Mutations in a minibinder against a bacterial HPr domain

The binder covers a largely nonpolar surface on a bacterial HPr domain-containing protein, formed by two helices and their neighbouring loops. It is a 70-residue minibinder with three helices. All structures and changes in binding described here are computed predictions, not measurements.

Target sequence: MNKINIKFNDVTDVSKFVHILSKYDADFNLYCGSYCVDAKSLLGIMTMDLRNSMWMTGNCEPNEASQIIRELGDVVAA

Starting binder sequence: SSKFEKKILKGIKLMIKEFRGNPELQLEFLKELYEELKEDGDKGDEDIKAIMELIKMAIEELEEEIEKNQ

This is the structural model for those sequences.
């Protein structure tokens, strides 16, 4: 999938993000600068500074990527 | 999100790094924190309830990791 810009506005967004991605078999990576964590790992995400702008990549198909973007809602930044 | 919420998250981040490689200590810390927050969280802070949900998810992730390695 293409890069998806991610911005967490509060802690609930983090819980939602992990829950949504966990429904898919694909692998996802969440980046902040040069740091990279498994986007399905809550413990990994909690080691990041959640105030920063981040982006995600994944090995899912375009139709799955579209569904994920819709489910994530306002967690997806422009 | 409150300044209190950000302080708790920073503490969890530091704990995860300090106890890297020792998921049982990480789990013990999170369980104790969850119980502490539950007693204080009933004072009605929406941010505390959100943090408690996040901690519960982290506890489940750690429990799965520990069980898989046993």
């Amino acid at each position: 999938m293409n890069k998806i810009n991610i911005k967490f506005n509060d802690v609930t967004d983090v819980s939602k993000f992990v829950h949504i991605l966990s429904k898919y078999d694909a692998d996802f990576n969440l980046y902040c600068g040069s740091y990279c964590v498994d986007a399905k790992s809550l413990l990994g995400i909690m080691t990041m500074d959640l105030r920063n702008s981040m982006w995600m990549t994944g090995n899912c198909e375009p139709n799955e990527a579209s569904q994920i973007i819709r489910e994530l809602g306002d967690v997806v930044a422009a | 999100s409150s300044k209190f919420e950000k302080k708790i998250l920073k503490g969890i981040k530091l704990m995860i790094k300090e106890f890297r490689g020792n998921p049982e200590l990480q789990l013990e810390f999170l369980k104790e924190l969850y119980e502490e927050l539950k007693e204080d969280g009933d004072k009605g802070d929406e941010d505390i309830k959100a943090i408690m949900e996040l901690i519960k998810m982290a506890i489940e992730e750690l429990e799965e990791e520990i069980e898989k390695n046993q």

At the start, the binder's first helix meets target V11, L43, M46 and T47, while its third runs from target V11 past S15 and V18 to S41, L42 and L43. Each step mutates the parent sequence, meaning the best design so far, and is compared with it.

Step 1 combines E5L and E61W, and computed binding goes down sharply. In the parent, binder E5 rests on target V11, while E61 hydrogen-bonds to target S41 and the backbone of L42. The variant has no reliable pose. Tryptophan is bulky and cannot accept hydrogen bonds as a carboxylate does, which may explain the loss, although E5L could contribute.

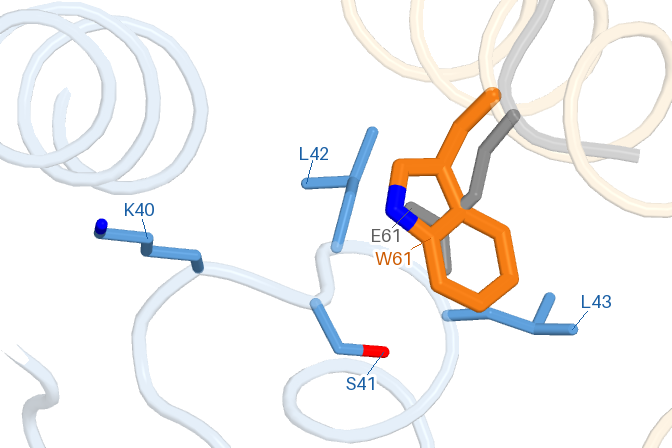
E61W beside target K40, S41, L42 and L43, with the old side chain gray, the new one orange and target residues blue. These views use one predicted model apiece and draw its polar contacts as dashes; a bond that most other predictions lack is treated as absent in the text.

Step 2 introduces K13P and K17Q, giving a much poorer predicted binder. Both lysines lie in the first helix against target T47, and without them the binder cannot be placed with confidence. Proline lacks the backbone NH that a helix needs, so a distorted helix is a plausible cause.

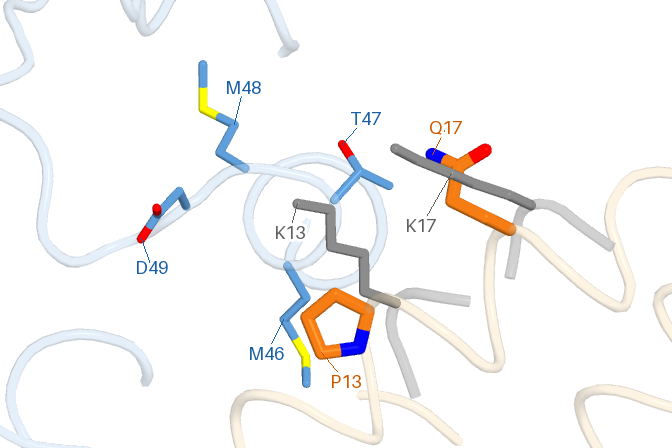
K13P and K17Q with target M46, T47, M48 and D49.

With A50V, I51V and M57E in step 3, the modelled interaction gets far weaker. No dependable pose emerges. In the parent's third helix, A50 contacts target V11, I51 grazes it, and M57 lies across target S15, V18 and L42. Glutamate would put a charge on that mostly nonpolar patch, and the two valines favor a helix less than the residues they replace.

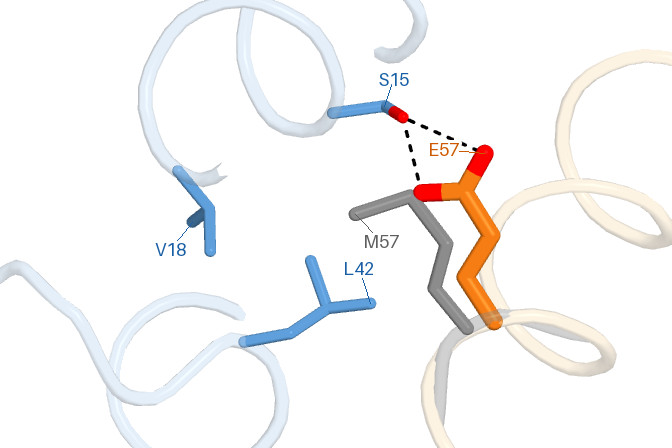
M57E with target S15, V18 and L42.

Step 4 pairs E5Q with K13R and yields a predicted gain. Binder Q5 keeps the contact with target V11, R13 reaches target M48 as well as T47, and binder I16 picks up target M46. Arginine's broad, flat end may cover more of this edge than lysine does, but the two mutations are not tested separately. Both enter the parent sequence.

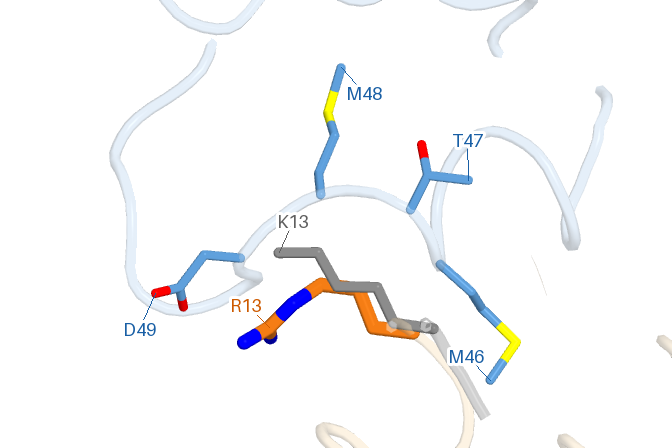
K13R with target M46, T47, M48 and D49.

A50F and E61D, in step 5, bring a large predicted loss. Binder F50 reaches target D10 and L50 in addition to V11, but the shorter D61 loses the hydrogen bonds to target S41 and L42. The binder shifts, taking its R13 off target M48 and its I16 off M46 and T47. Keeping the negative charge at position 61 may not suffice without glutamate's reach, or the new ring may displace the binder.

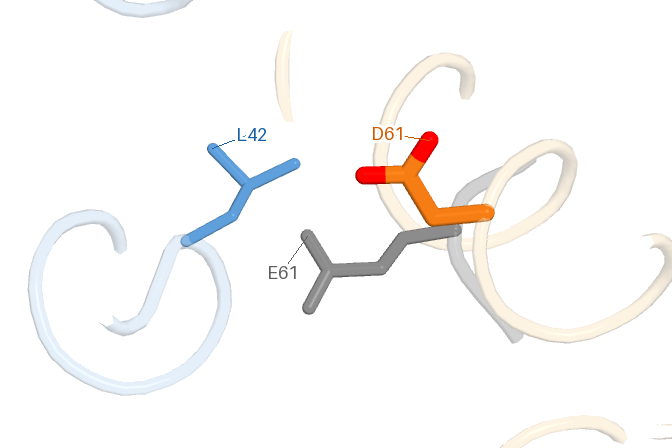
E61D near target L42, with the old binder laid onto the new pose.

In step 6, S1F and I16L make the modelled interaction stronger. Binder S1 has no lasting contact, whereas F1 lies against target F8, N9, D10, V11 and L50 and forms a backbone hydrogen bond with N9. Binder L16 keeps target M46 and T47 but gives up L43. Binder L9 also gains target L50, and K6 comes close to the like-charged target R51. The ring's added coverage could help, as could leucine's preference for helices, and both mutations are carried forward.

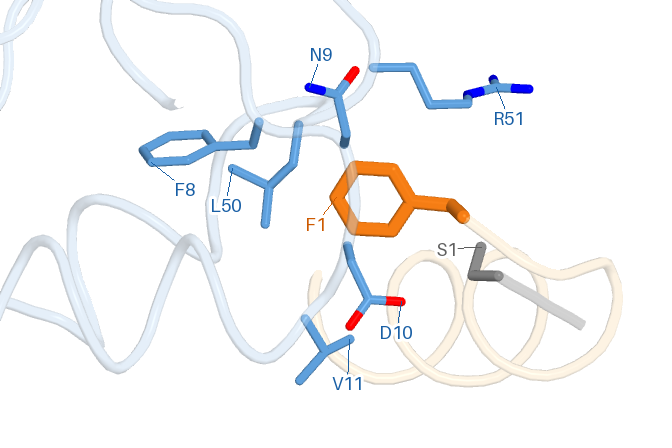
S1F with target F8, N9, D10, V11, L50 and R51.

Step 7 makes R13L and A58I, and computed binding falls steeply. Binder R13 spans target T47, M48 and D49, while the shorter leucine only brushes M46 and T47. I58 settles against target L42, which alanine merely grazes, but binder L16 loses target T47 and binder D47 approaches the like-charged target D10. The partly polar loop edge seems to suit arginine better, though crowding at position 58 is also possible.

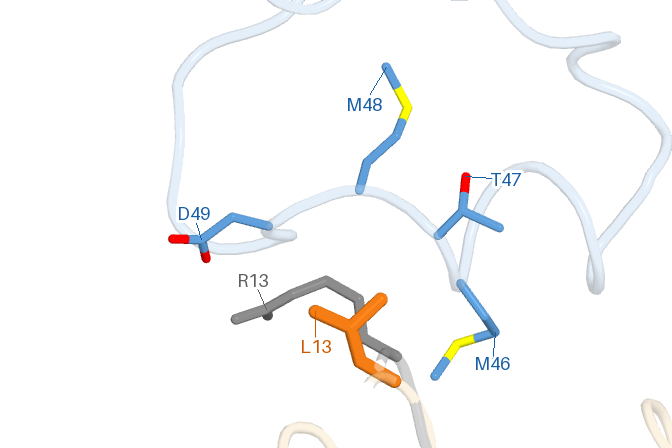
R13L with target M46, T47, M48 and D49.

F1I with E61Q, in step 8, produces a far poorer predicted binder. Binder I1 retains the backbone bond to target N9 but loses F8 and L50. Q61 still hydrogen-bonds to the target backbone, at K40 and L42, yet lacks the parent's bonds to S41 and the L43 backbone. A neutral amide probably cannot replace a carboxylate at the start of this target helix, where backbone NH groups favor a negative partner. The share due to F1I is unresolved.

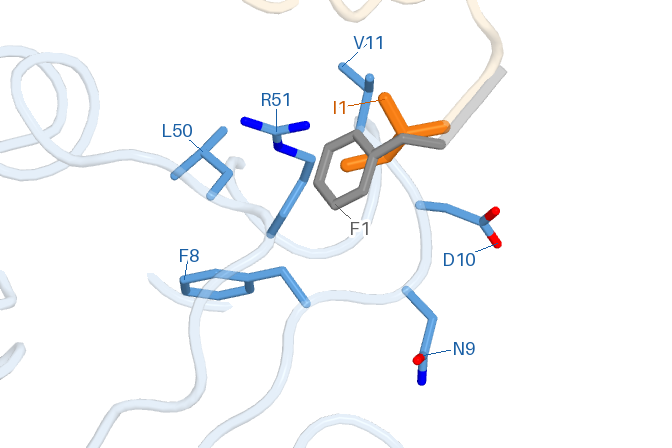
F1I with target F8, N9, D10, V11, L50 and R51.

Step 9 tests L54V and E61S, and the predicted loss is large. Binder L54 sits centrally, touching target V11, V14, S15, L42 and M46, whereas valine keeps only V11 and M46. S61 touches target L43 but makes none of glutamate's hydrogen bonds, and binder M57 loses target V18. Both replacements appear too short for their sites.

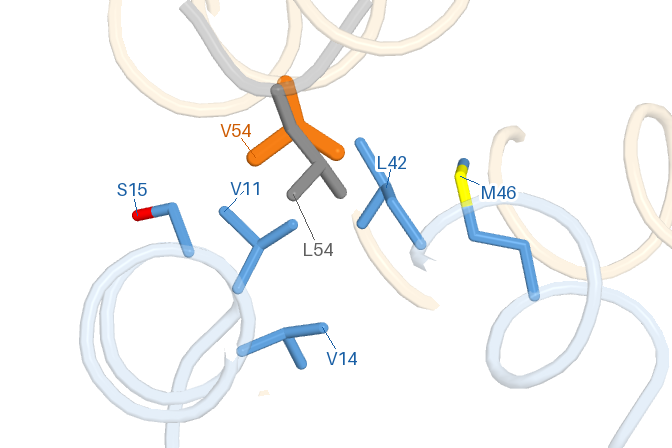
L54V with target V11, V14, S15, L42 and M46.

After A50Y, L54G and M57K in step 10, the modelled interaction is much weaker. The variant has no trustworthy pose, so the explanation rests on the parent's contacts. Glycine removes the central leucine side chain, lysine brings a charge to target V18 and L42, and tyrosine adds bulk beside target V11. Any of these could disrupt the third helix's fit.

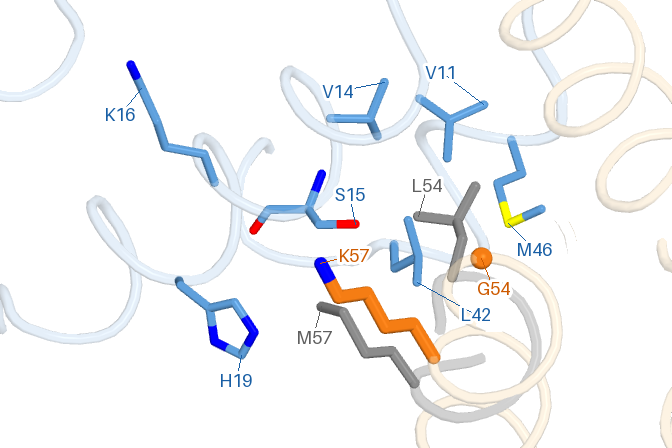
L54G and M57K, laid onto the earlier design's pose, with target V11, V14, S15, K16, H19, L42 and M46.

Step 11 brings together K6N, L30F and I51M, and computed binding goes up. Neutral N6 only grazes target R51, removing one like-charge pairing, although binder R13 now lies near that arginine. F30 reaches from the second helix to target L43 and M46, where leucine has no steady contact. Binder M51 stays on target V11, and Q5 gains a hydrogen bond to the V11 backbone. Charge relief and added nonpolar coverage are both plausible contributors, and all three mutations join the parent sequence.

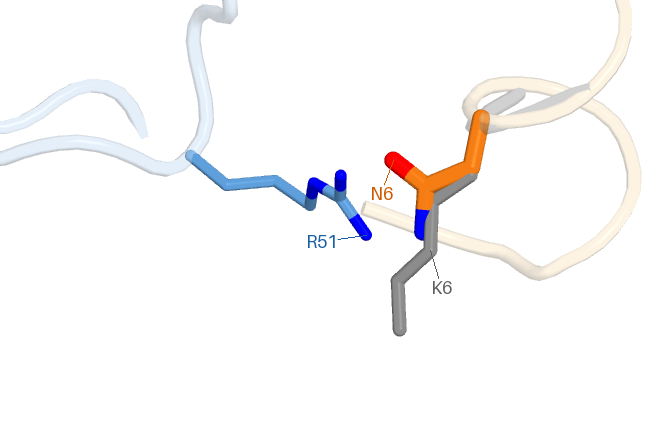
K6N beside target R51.

In step 12, F1H and L9Y lead to a large predicted loss. Binder H1 keeps none of phenylalanine's contacts. Y9 hydrogen-bonds to the backbone of target I45 and touches M46 and L50, but leaves V11. Binder Q5 loses its bond to target V11, and M57 loses target V18. The larger tyrosine may unseat neighbouring contacts, though its effect cannot be separated from that of histidine.

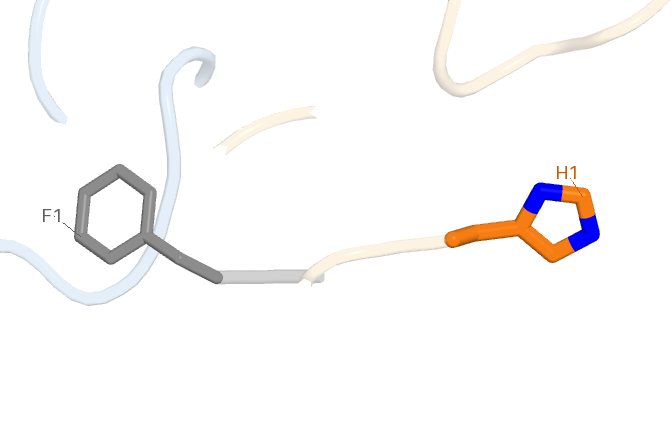
F1H, with the old binder laid onto the new pose and no target residue close enough to be drawn.

Step 13, with Q5I and M57N, gives a poorer predicted binder. The side chain of I5 cannot hydrogen-bond to the target V11 backbone and hardly meets that residue. N57 only skims target S15 and L42, losing methionine's contacts with V18 and H19. Binder L9 and M51 also lose target V11, although A50 gains it. Thinner coverage at both sites probably accounts for the decline.

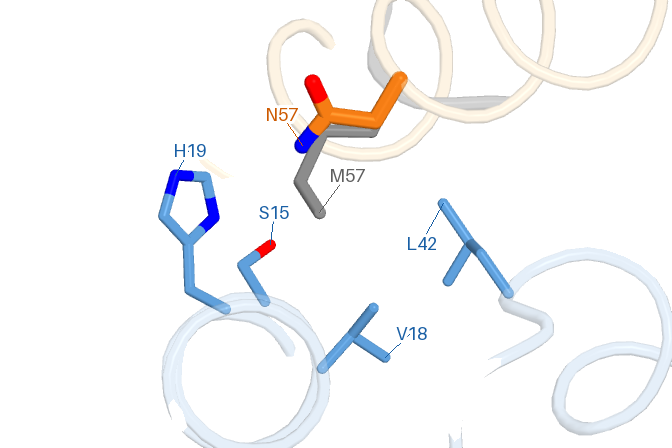
M57N with target S15, V18, H19 and L42.

L9G and L54E follow in step 14, and computed binding drops a long way. No pose is predicted with confidence. In the parent, both leucines contact target V11, with L9 also on target L50 and L54 reaching L42 and M46. Glycine removes one nonpolar side chain and glutamate charges the centre of the interface, so both changes are likely to be costly.

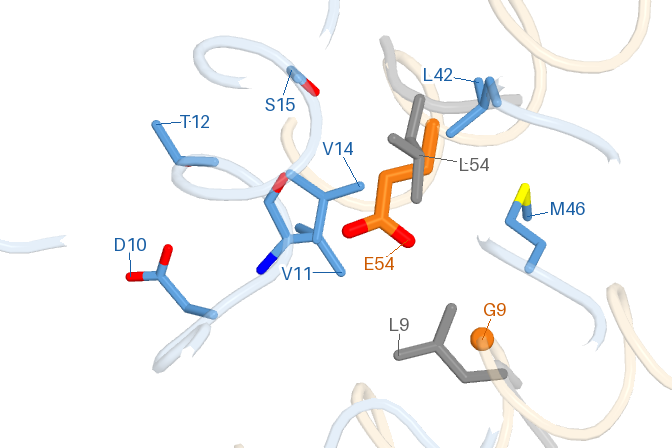
L54E and L9G, laid onto the earlier design's pose, with target D10, V11, T12, V14, S15, L42 and M46.

Step 15 introduces L54F and A58V, and the modelled interaction gets weaker. F54 keeps leucine's nonpolar partners but loses target S15. V58 makes fuller contact than alanine with target L42, L43 and M46, while binder L16 loses target T47. The extra bulk may hold the first helix slightly away from the target, offsetting the new contacts.

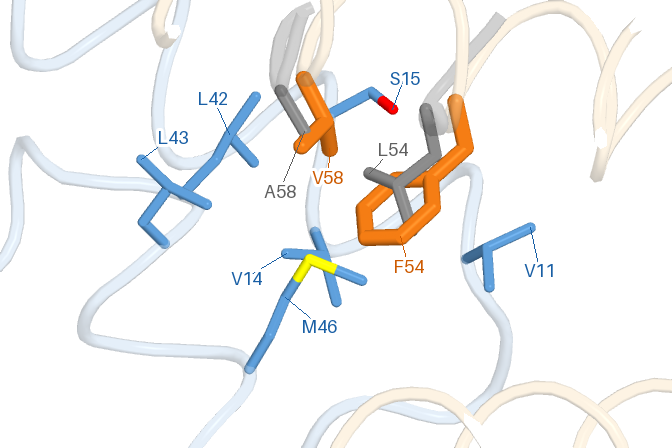
L54F and A58V with target V11, V14, S15, L42, L43 and M46.

With F1S and L14K in step 16, computed binding is essentially unchanged, and the parent sequence is retained. Binder S1 keeps the backbone bond to target N9 and touches D10, but loses F8, V11 and L50. Binder position 14 has no steady target contact with either residue. Unless L14K compensates, the ring at position 1 matters less than its contacts suggest, which cautions against crediting it for step 6 or blaming its removal for steps 8 and 12.

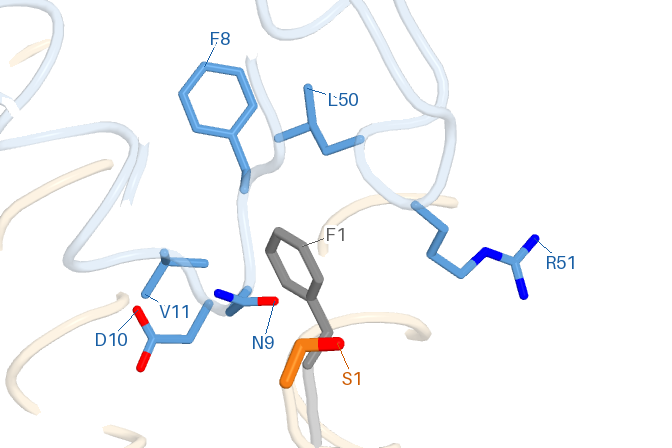
F1S with target F8, N9, D10, V11, L50 and R51.

Step 17 combines E61L and L62F, for a large predicted loss. Binder L61 touches target L42 but makes none of the hydrogen bonds to S41 and the L42 and L43 backbone. F62 contacts target L43, as leucine does. Binder Q5 trades its bond to target V11 for one to D10, and binder D47 nears the like-charged D10. The missing carboxylate is the likeliest cause.

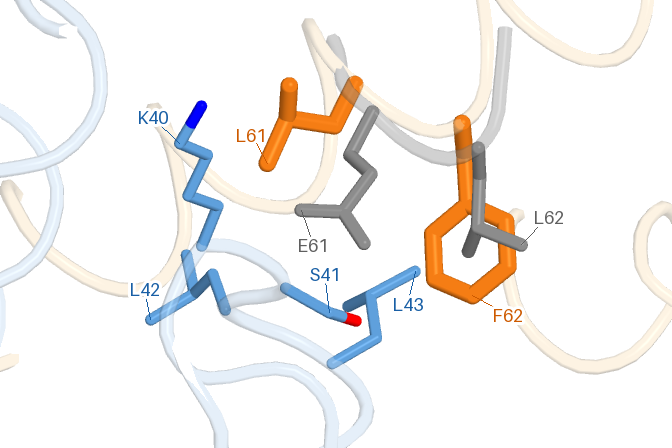
E61L and L62F with target K40, S41, L42 and L43.

The best design overall comes from step 11 and carries S1F, E5Q, K6N, K13R, I16L, L30F and I51M. It is a far better predicted binder than the starting design, and its interface is modelled with confidence.

Final binder sequence: FSKFQNKILKGIRLMLKEFRGNPELQLEFFKELYEELKEDGDKGDEDIKAMMELIKMAIEELEEEIEKNQ

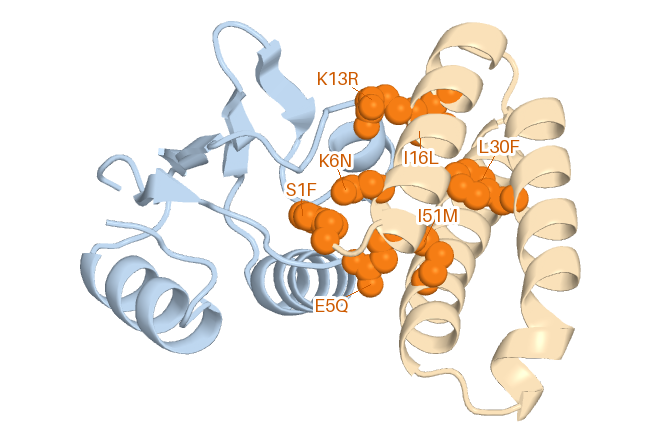
The final complex, with the target pale blue, the binder pale orange and side chains that differ from the start as orange spheres.

The predictions favor a nonpolar centre with well-placed polar residues around it, although mutations always come in groups and individual roles are inferred. Binder L54 and M57 cover the patch formed by target V11, V14, V18, L42 and M46, with L9, I12, L16, F30, M51 and L62 extending the nonpolar contact. Position 61 appears to need glutamate to bond with target S41 and the L42 and L43 backbone, since every variant that replaces it shows a large predicted loss. Arginine at 13 suits the edge from target T47 to D49, glutamine at 5 can bond to the target V11 backbone, and a neutral residue at 6 avoids a like charge beside target R51. Phenylalanine at 1 adds coverage but seems dispensable. The predictions argue against charged or shortened side chains at 54 and 57, extra bulk at 50, 54 and 58, replacing leucine at 9 with glycine or tyrosine, and proline or glycine within the contacting helices.